Interviewer: The target is a MarR family winged helix-turn-helix transcriptional regulator from Demequina: MEKRRQLIVDLVAQTQRLTRLAAQATGNSTPASAWRLLAILETEGPQRVGTLASAVRVSQPALTQLASHLCEQGLVTKGPDPTDARAAILTLTGEGATAIADWRAEIGGALSPYFASLNDEDWSHLAATVSLLSSLDREPS

The starting minibinder is: SFSEEEKEEALREFRRRARPFLEWLKGTGLSEDELMELVQDDFEEYGEYLSAEEMRRAFLEVLEEVR

A model of the two together, with the target as the first chain:
């Protein structure tokens, strides 16, 4: 059990390192919190501002300002919640979806050289690992 | 613990990387604390070299330059 917990910790550390390497290699100037916001909207669909603040792990005032900034850039739209006039719903735009796709392509291009020495077996292990991570429960039992 | 030279190098790199993020957030009306909230994950690795207070001070210096 201790070895498995350490492996999980090490996995988290390595994914964080890859993310930072990608940001440095691409010259990315968009904060990780902004990309997390856009990715959640892509995957989950339209969301309330308060729900997004929790998911992005920032305060609601910070999320509200970030959302307004992304709206000004045309990457999201903000509209009223039909069930609660005091709440706002954020929705990803086509331009927002394109921005995510372009960012992912830049990550892949920037990181590919670091994987150049891997053989087919190594790639098979990576594919299996990604598949396993994708299948994990979103909430603990 | 890191040498003074290692901390100075980390601080220079921190400032160089922070500037584009702050330029991207320019004109948003965010407070200093809110700006730090939005970018803190991008700079988490520097915590091995710099205290939270050192990072905050460097961040605010870059923010002054961008404004």
């Amino acid at each position: 059990m201790e070895k498995r917990r350490q492996l999980i910790v090490d996995l988290v550390a390595q994914t964080q390192r890859l993310t930072r390497l990608a940001a440095q290699a691409t010259g990315n100037s968009t904060p990780a919190s902004a990309w997390r916001l856009l990715a959640i909207l892509e995957t989950e669909g339209p969301q309330r501002v308060g729900t997004l603040a929790s998911a992005v792990r920032v305060s609601q005032p910070a999320l509200t300002q970030l959302a307004s900034h992304l709206c000004e850039q045309g990457l999201v739209t903000k509209g009223p919640d039909p069930t609660d006039a005091r709440a706002a719903i954020l929705t990803l735009t086509g331009e927002g979806a394109t921005a995510i796709a372009d960012w992912r392509a830049e990550i892949g291009g920037a990181l590919s050289p670091y994987f150049a020495s891997l053989n087919d077996e190594d790639w098979s292990h990576l594919a299996a690992t990604v598949s396993l991570l994708s299948s994990l429960d979103r909430e603990p039992s | 613990s890191f040498s003074e030279e290692e901390k100075e190098e980390a601080l220079r790199e921190f400032r160089r990387r922070a500037r584009p993020f702050l330029e991207w957030l320019k004109g948003t009306g965010l407070s200093e604390d809110e700006l730090m909230e939005l970018v803190q994950d991008d700079f988490e690795e520097y915590g091995e070299y710099l205290s939270a207070e050192e990072m905050r001070r460097a961040f605010l210096e870059v923010l002054e330059e961008v404004r």

Designer: All structures and binding changes here are computed predictions, unconfirmed by measurement.

Interviewer: The first step is E37L/D41N, in binder helix 2. Glu37 hydrogen-bonds to target Ser59, and Asp41 forms salt bridges with target Arg36 and Arg57. Which is predicted to bind more tightly, variant or start?

Designer: The start, by far, so it remains the current lead. The variant has no reliable pose to inspect. Losing both carboxylates probably removes polar anchors, though I can't apportion the blame.

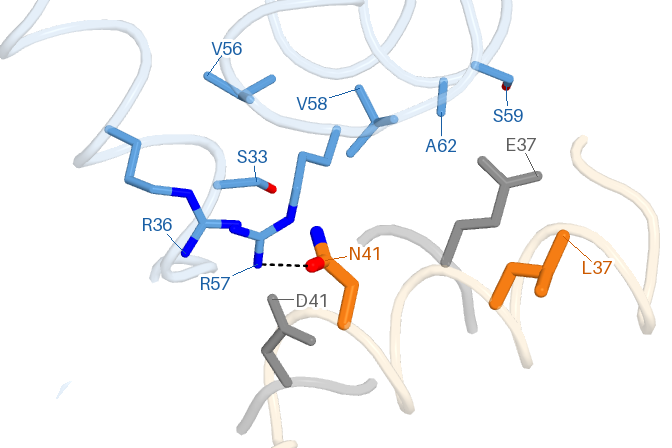
E37L/D41N, with old side chains gray, new ones orange, and target residues, including Arg36, Arg57 and Ser59, blue. These views use one predicted model apiece and draw its polar contacts as dashes; the text follows the consensus of the predictions, so the two can differ.

Interviewer: Say we put P20G into binder helix 1, where Pro20 rests against target Ser29. Predicted gain, loss, or no real change?

Designer: A gain, and P20G joins the current lead. Gly20 only grazes Ser29, so contacts don't explain it. Removing a rigid proline may let the helix settle better against the target loop.

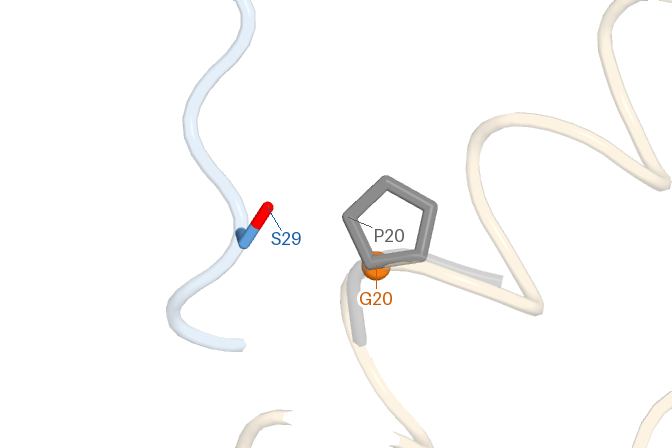
P20G beside target Ser29.

Interviewer: Binder Leu38, in helix 2, nestles against target Val58, Ala62 and Leu66, with a backbone hydrogen bond to target Ser33. How is L38F expected to bind?

Designer: More weakly than the current lead, so leucine stays. Phe38 keeps the same partners, but I suspect its larger, flat ring fits this hydrophobic patch less comfortably.

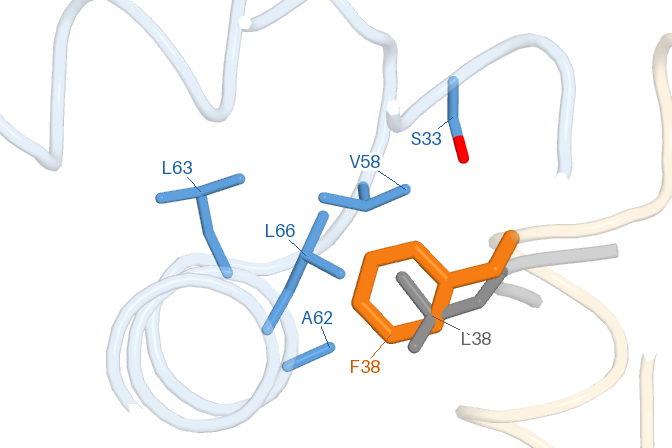
L38F among target Ser33, Val58, Ala62 and Leu66.

Interviewer: Binder Asp41 pairs with target Arg36 and Arg57, while Glu45, a turn along helix 2, lies against target Arg20. What's the predicted outcome of D41V/E45P?

Designer: No meaningful shift, and the pair isn't kept. Val41 trades the salt bridges for contact with target Ala32, and Pro45 still meets Arg20. The substitutions could each be neutral or could offset one another.

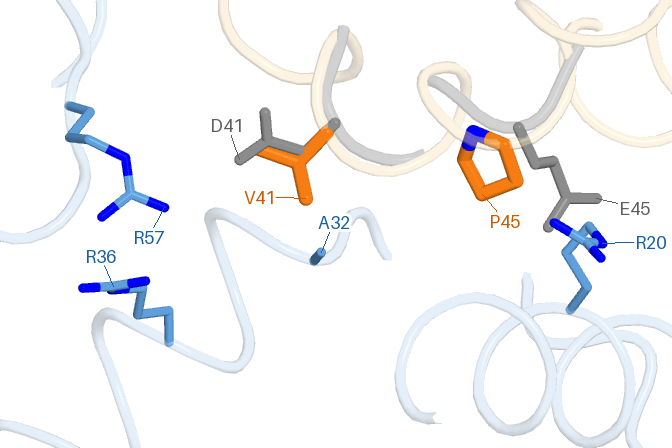
D41V/E45P with target Arg20, Ala32, Arg36 and Arg57.

Interviewer: L38Y/E45Y replaces the leucine against target Val58, Ala62 and Leu66, and the glutamate against target Arg20. Does this variant or the current lead have tighter predicted binding?

Designer: The current lead, by a wide margin. Binder Tyr38 leans on target Ser33 and loses Ala62, while binder Tyr45 stays against Arg20. Crowding at 38 would fit the L38F result, although either tyrosine could contribute.

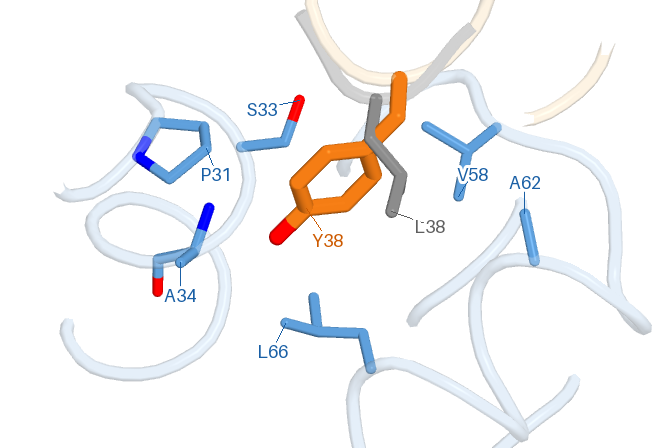
L38Y with target Ser33, Val58, Ala62 and Leu66.

Interviewer: Phe21, in binder helix 1, covers target Ser29, Thr30 and Pro31. Does F21S bring a computed gain, loss, or no real change?

Designer: A loss, so phenylalanine stays. Ser21 hydrogen-bonds to the Ser29 backbone, but that apparently can't replace a broad ring lying across three loop residues.

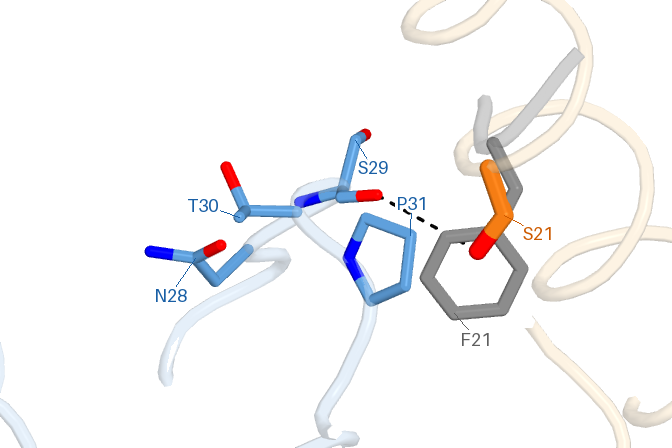
F21S beside target Asn28, Ser29, Thr30 and Pro31.

Interviewer: Glu8, also in binder helix 1, has no lasting target contact. Describe the modelled binding of E8R.

Designer: It is about the same as the current lead's, and the substitution is dropped. Arg8 finds no steady partner either, which probably explains why reversing the charge matters so little.

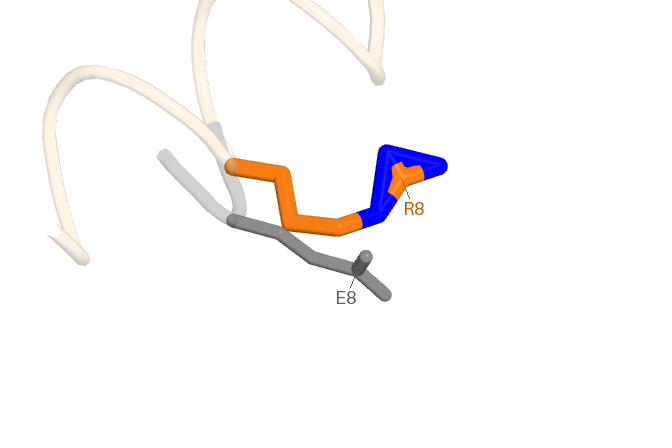
E8R, with no target residue close enough to draw.

Interviewer: What's the predicted outcome of D41I alone, replacing the aspartate that bridges to target Arg36 and Arg57?

Designer: A large reduction, so Asp41 stays. Ile41 touches Arg57 but can't pair with its charge. Although some contacts form elsewhere, binder Phe21 loses target Ser29 and Thr30, and binder Leu38 loses its bond to target Ser33. That rearrangement may matter alongside the lost charge, since valine here is tolerated when paired with E45P.

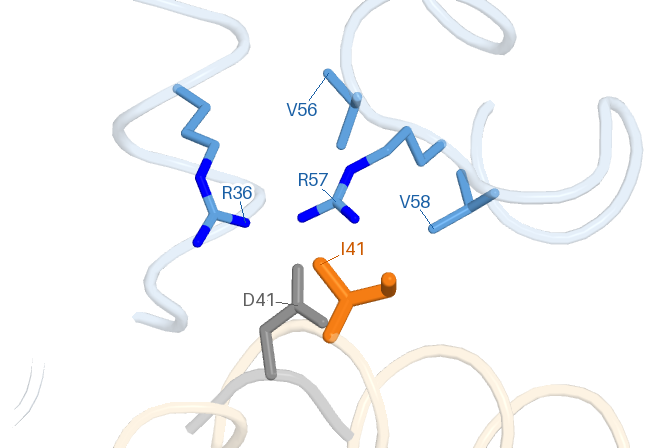
D41I near target Arg36, Val56, Arg57 and Val58.

Interviewer: Leu25, in binder helix 1, just brushes target Pro31 and His69. Compare L25F with the current lead: which is expected to bind more tightly?

Designer: Neither; they look equivalent, and leucine stays. Phe25 sits against target Pro31, Leu66 and His69, and binder Trp24 reaches target Ala34, but binder Val39 loses Pro31. The gains and losses may cancel.

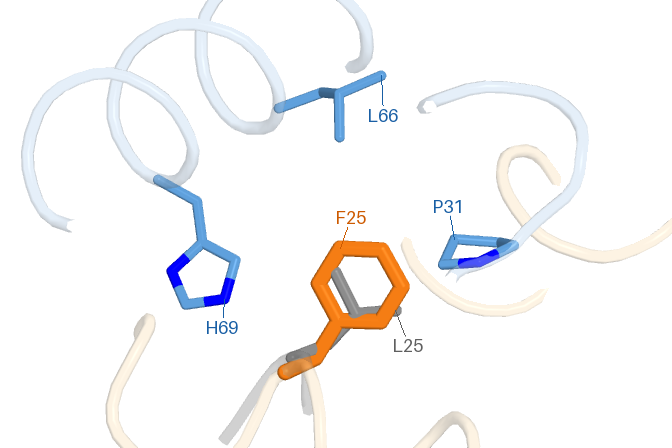
L25F with target Pro31, Leu66 and His69.

Interviewer: Say we introduce E44A/E45P in binder helix 2. Glu44 has no steady partner, and Glu45 touches target Arg20. Predicted gain, loss, or no real change?

Designer: A gain, so the current lead becomes P20G/E44A/E45P. Ala44 grazes target Gln16, and Pro45 rests on target Gln16 and Thr19. In helix 1, binder Glu13 now meets target Arg20 and Gln24, and binder Arg17 meets target Ala23. The pair may seat the binder better along this target helix, but neither substitution can take the credit alone.

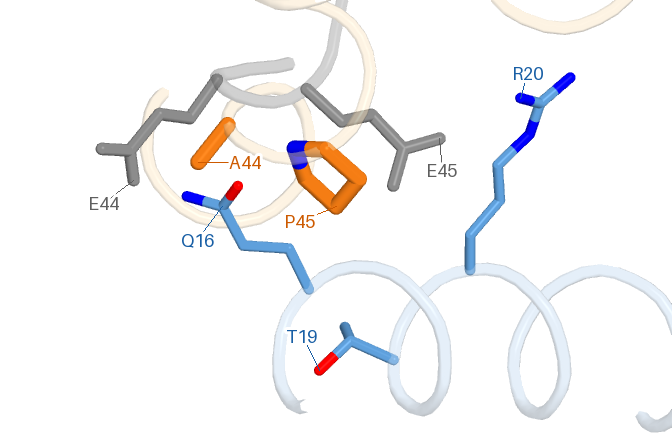
E44A/E45P facing target Gln16, Thr19 and Arg20.

Interviewer: The next step is L25F/T28S. Binder Leu25 skims target Pro31 and His69, and Thr28, in the following binder loop, leans on His69. How does its computed binding compare?

Designer: It is weaker than the current lead's, so neither is kept. Phe25 again meets target Pro31, Leu66 and His69, and Ser28 keeps His69. However, binder Val39 loses Pro31 and binder Pro45 loses target Thr19. Threonine's missing methyl could matter, though L25F's neutral result comes from an earlier lead.

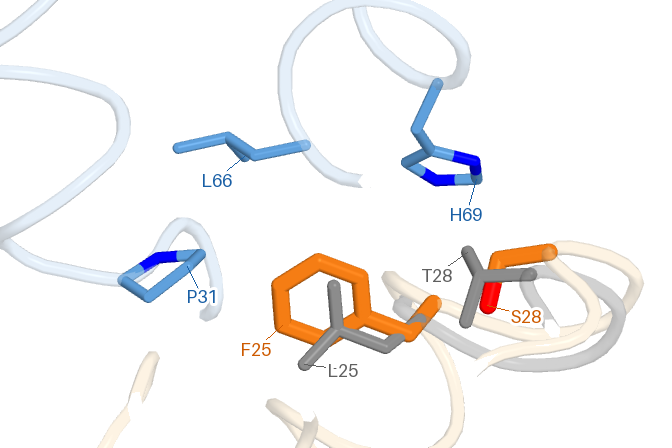
L25F/T28S with target Pro31, Leu66 and His69.

Interviewer: What's the predicted outcome of T28S/L38F, changing the threonine on target His69 and the leucine on target Val58, Ala62 and Leu66?

Designer: A large reduction, and the current lead stands. Both new residues retain those partners, so the contacts offer no explanation. L38F is unfavorable by itself on the earlier lead, making a poor ring fit plausible, and serine may add to the cost.

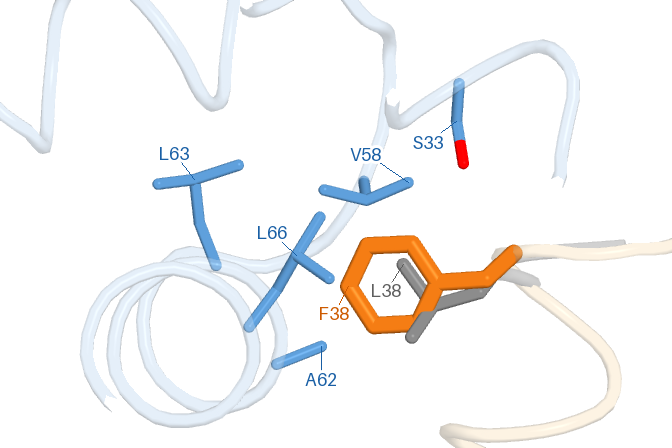
L38F beside target Val58, Ala62, Leu63 and Leu66.

Interviewer: In L25F/F59V, binder Leu25 lightly touches target Pro31 and His69, while Phe59, in binder helix 3, has no steady target contact. Which is predicted to bind more tightly, variant or current lead?

Designer: The current lead. Phe25 contacts target Pro31 and Leu66, and Val59 stays off the interface. Binder Trp24 gains target Ala34 and binder Asp41 bridges to target Arg57, but binder Phe21, Val39 and Pro45 each lose a contact. Shrinking Phe59 might loosen the binder's own core, although this pair doesn't isolate that effect.

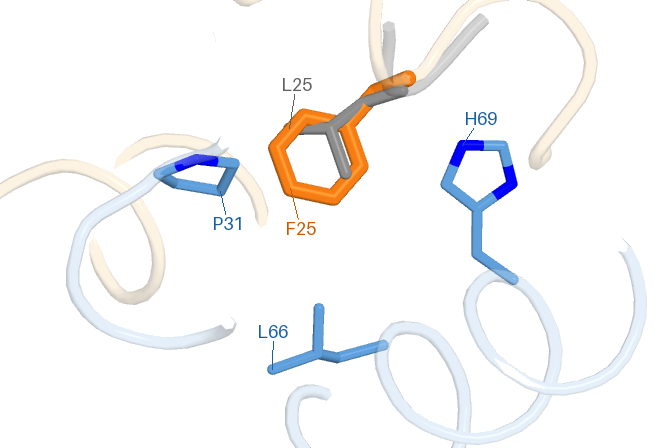
L25F near target Pro31, Leu66 and His69.

Interviewer: Suppose we make L25F/E37F. The leucine brushes target Pro31 and His69, and the glutamate hydrogen-bonds to target Ser59 at both backbone and side chain. Modelled gain, loss, or no real change?

Designer: A large loss, so both are dropped. Binder Phe37 only grazes target Arg57, binder Phe25 moves onto target Gln65 and Leu66, and binder Trp24 loses target Ser29. A phenyl ring can't replace those hydrogen bonds, which may let the binder slip.

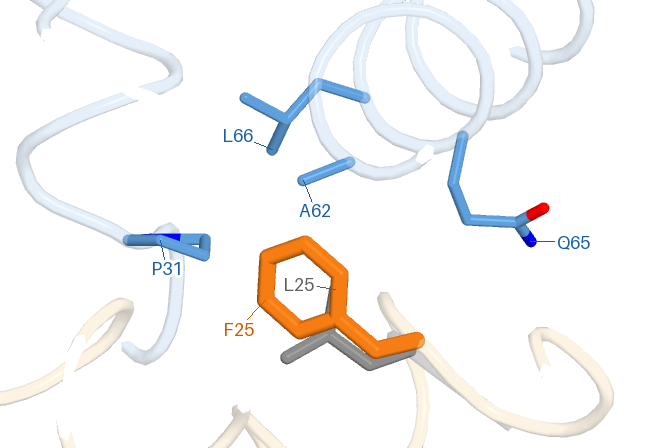
L25F with target Pro31, Ala62, Gln65 and Leu66, the old binder laid onto the new pose.

Interviewer: T28L/E37F changes the loop threonine against target His69 and that same glutamate bonded to target Ser59. How is it expected to bind?

Designer: More weakly than the current lead, which stays. Binder Leu28 keeps His69, and binder Phe37 lies along target Val56, Arg57 and Val58. Meanwhile, binder Glu34 loses target Ala62 and binder Leu38 loses target Leu66. The new packing probably doesn't repay the lost hydrogen bonds, though Leu28 may share responsibility.

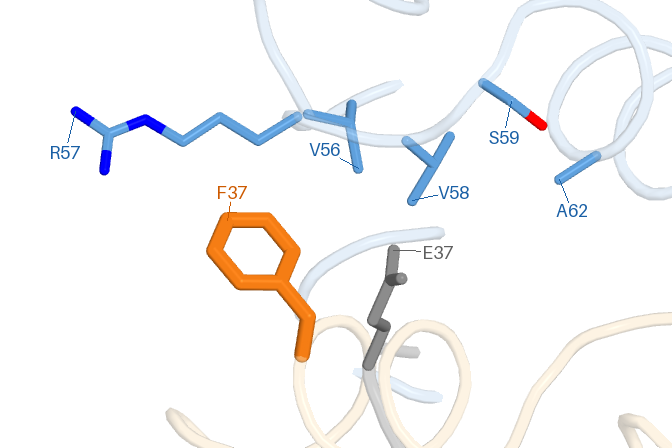
E37F alongside target Val56, Arg57, Val58 and Ser59.

Interviewer: Binder Leu38 sits against target Val58, Ala62 and Leu66, and Tyr49, further along helix 2, touches and hydrogen-bonds to target Arg20. What's the computed outcome of L38Y/Y49F?

Designer: A large reduction, so neither carries forward. Tyr38 hydrogen-bonds to the Ala62 and Leu66 backbones but leaves Val58. Phe49 still touches Arg20 without the hydroxyl's bond, and Arg20's salt bridge switches from binder Glu13 to binder Glu48. Both bulk at 38 and the disturbed polar network could contribute.

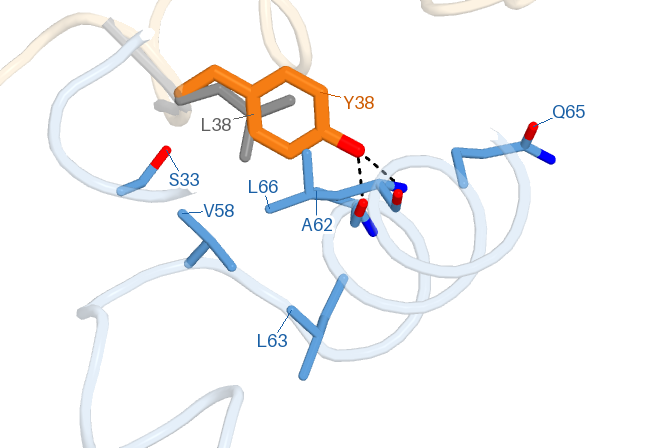
L38Y among target Ser33, Val58, Ala62 and Leu66.

Interviewer: Leu30, in the binder loop, touches target Ala62 and Gln65. Does L30A or the current lead have tighter predicted binding?

Designer: Neither; they look equivalent, so leucine stays. Ala30 keeps only Gln65, and binder Pro45 loses target Thr19. Neighbors may compensate: binder Gly29 makes a backbone hydrogen bond to Gln65, while binder Glu34 and Glu37 reach target Pro61 and Ala62, respectively.

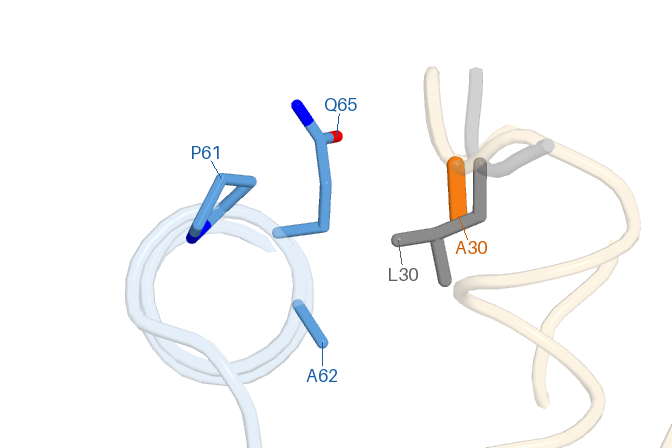
L30A near target Pro61, Ala62 and Gln65.

Interviewer: Which design comes out best overall?

Designer: P20G/E44A/E45P, which has a confidently modelled interface and is predicted to bind far better than the start. Its sequence is: SFSEEEKEEALREFRRRARGFLEWLKGTGLSEDELMELVQDDFAPYGEYLSAEEMRRAFLEVLEEVR

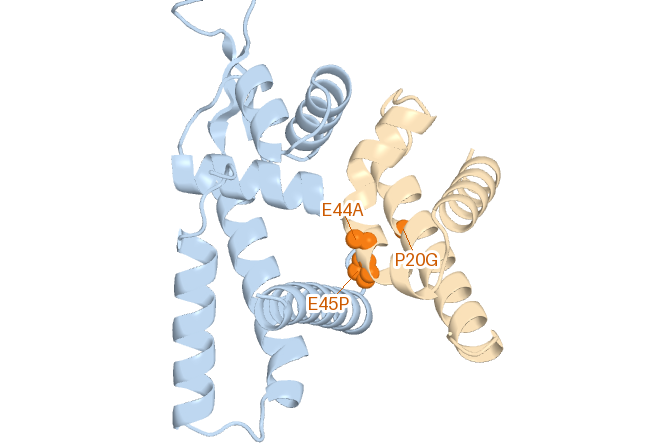
The whole final complex, with the target pale blue, the binder pale orange, and the side chains changed by P20G/E44A/E45P as orange spheres.

Interviewer: What does this target want from a binder?

Designer: The predictions favor aromatic cover for the target loop from Ser29 to Pro31, supplied by binder Phe21 and Trp24. Trp24 also reaches target Leu66, His69, Leu70 and Gln73, though no step varies it. In binder helix 2, they favor leucine at 38 for the hydrophobic patch, glutamate at 37 for target Ser59, and aspartate at 41 for target Arg36. They also favor glycine over proline at binder position 20, and Ala44 together with Pro45, with binder Glu13 and Tyr49 engaging target Arg20.

They argue against aromatic rings at 38, serine at 21 and isoleucine at 41. Hydrophobic replacements at 37 and changes at 28 also fare poorly, although these appear only in pairs. Extra contacts alone, as with phenylalanine at 25, don't ensure tighter predicted binding.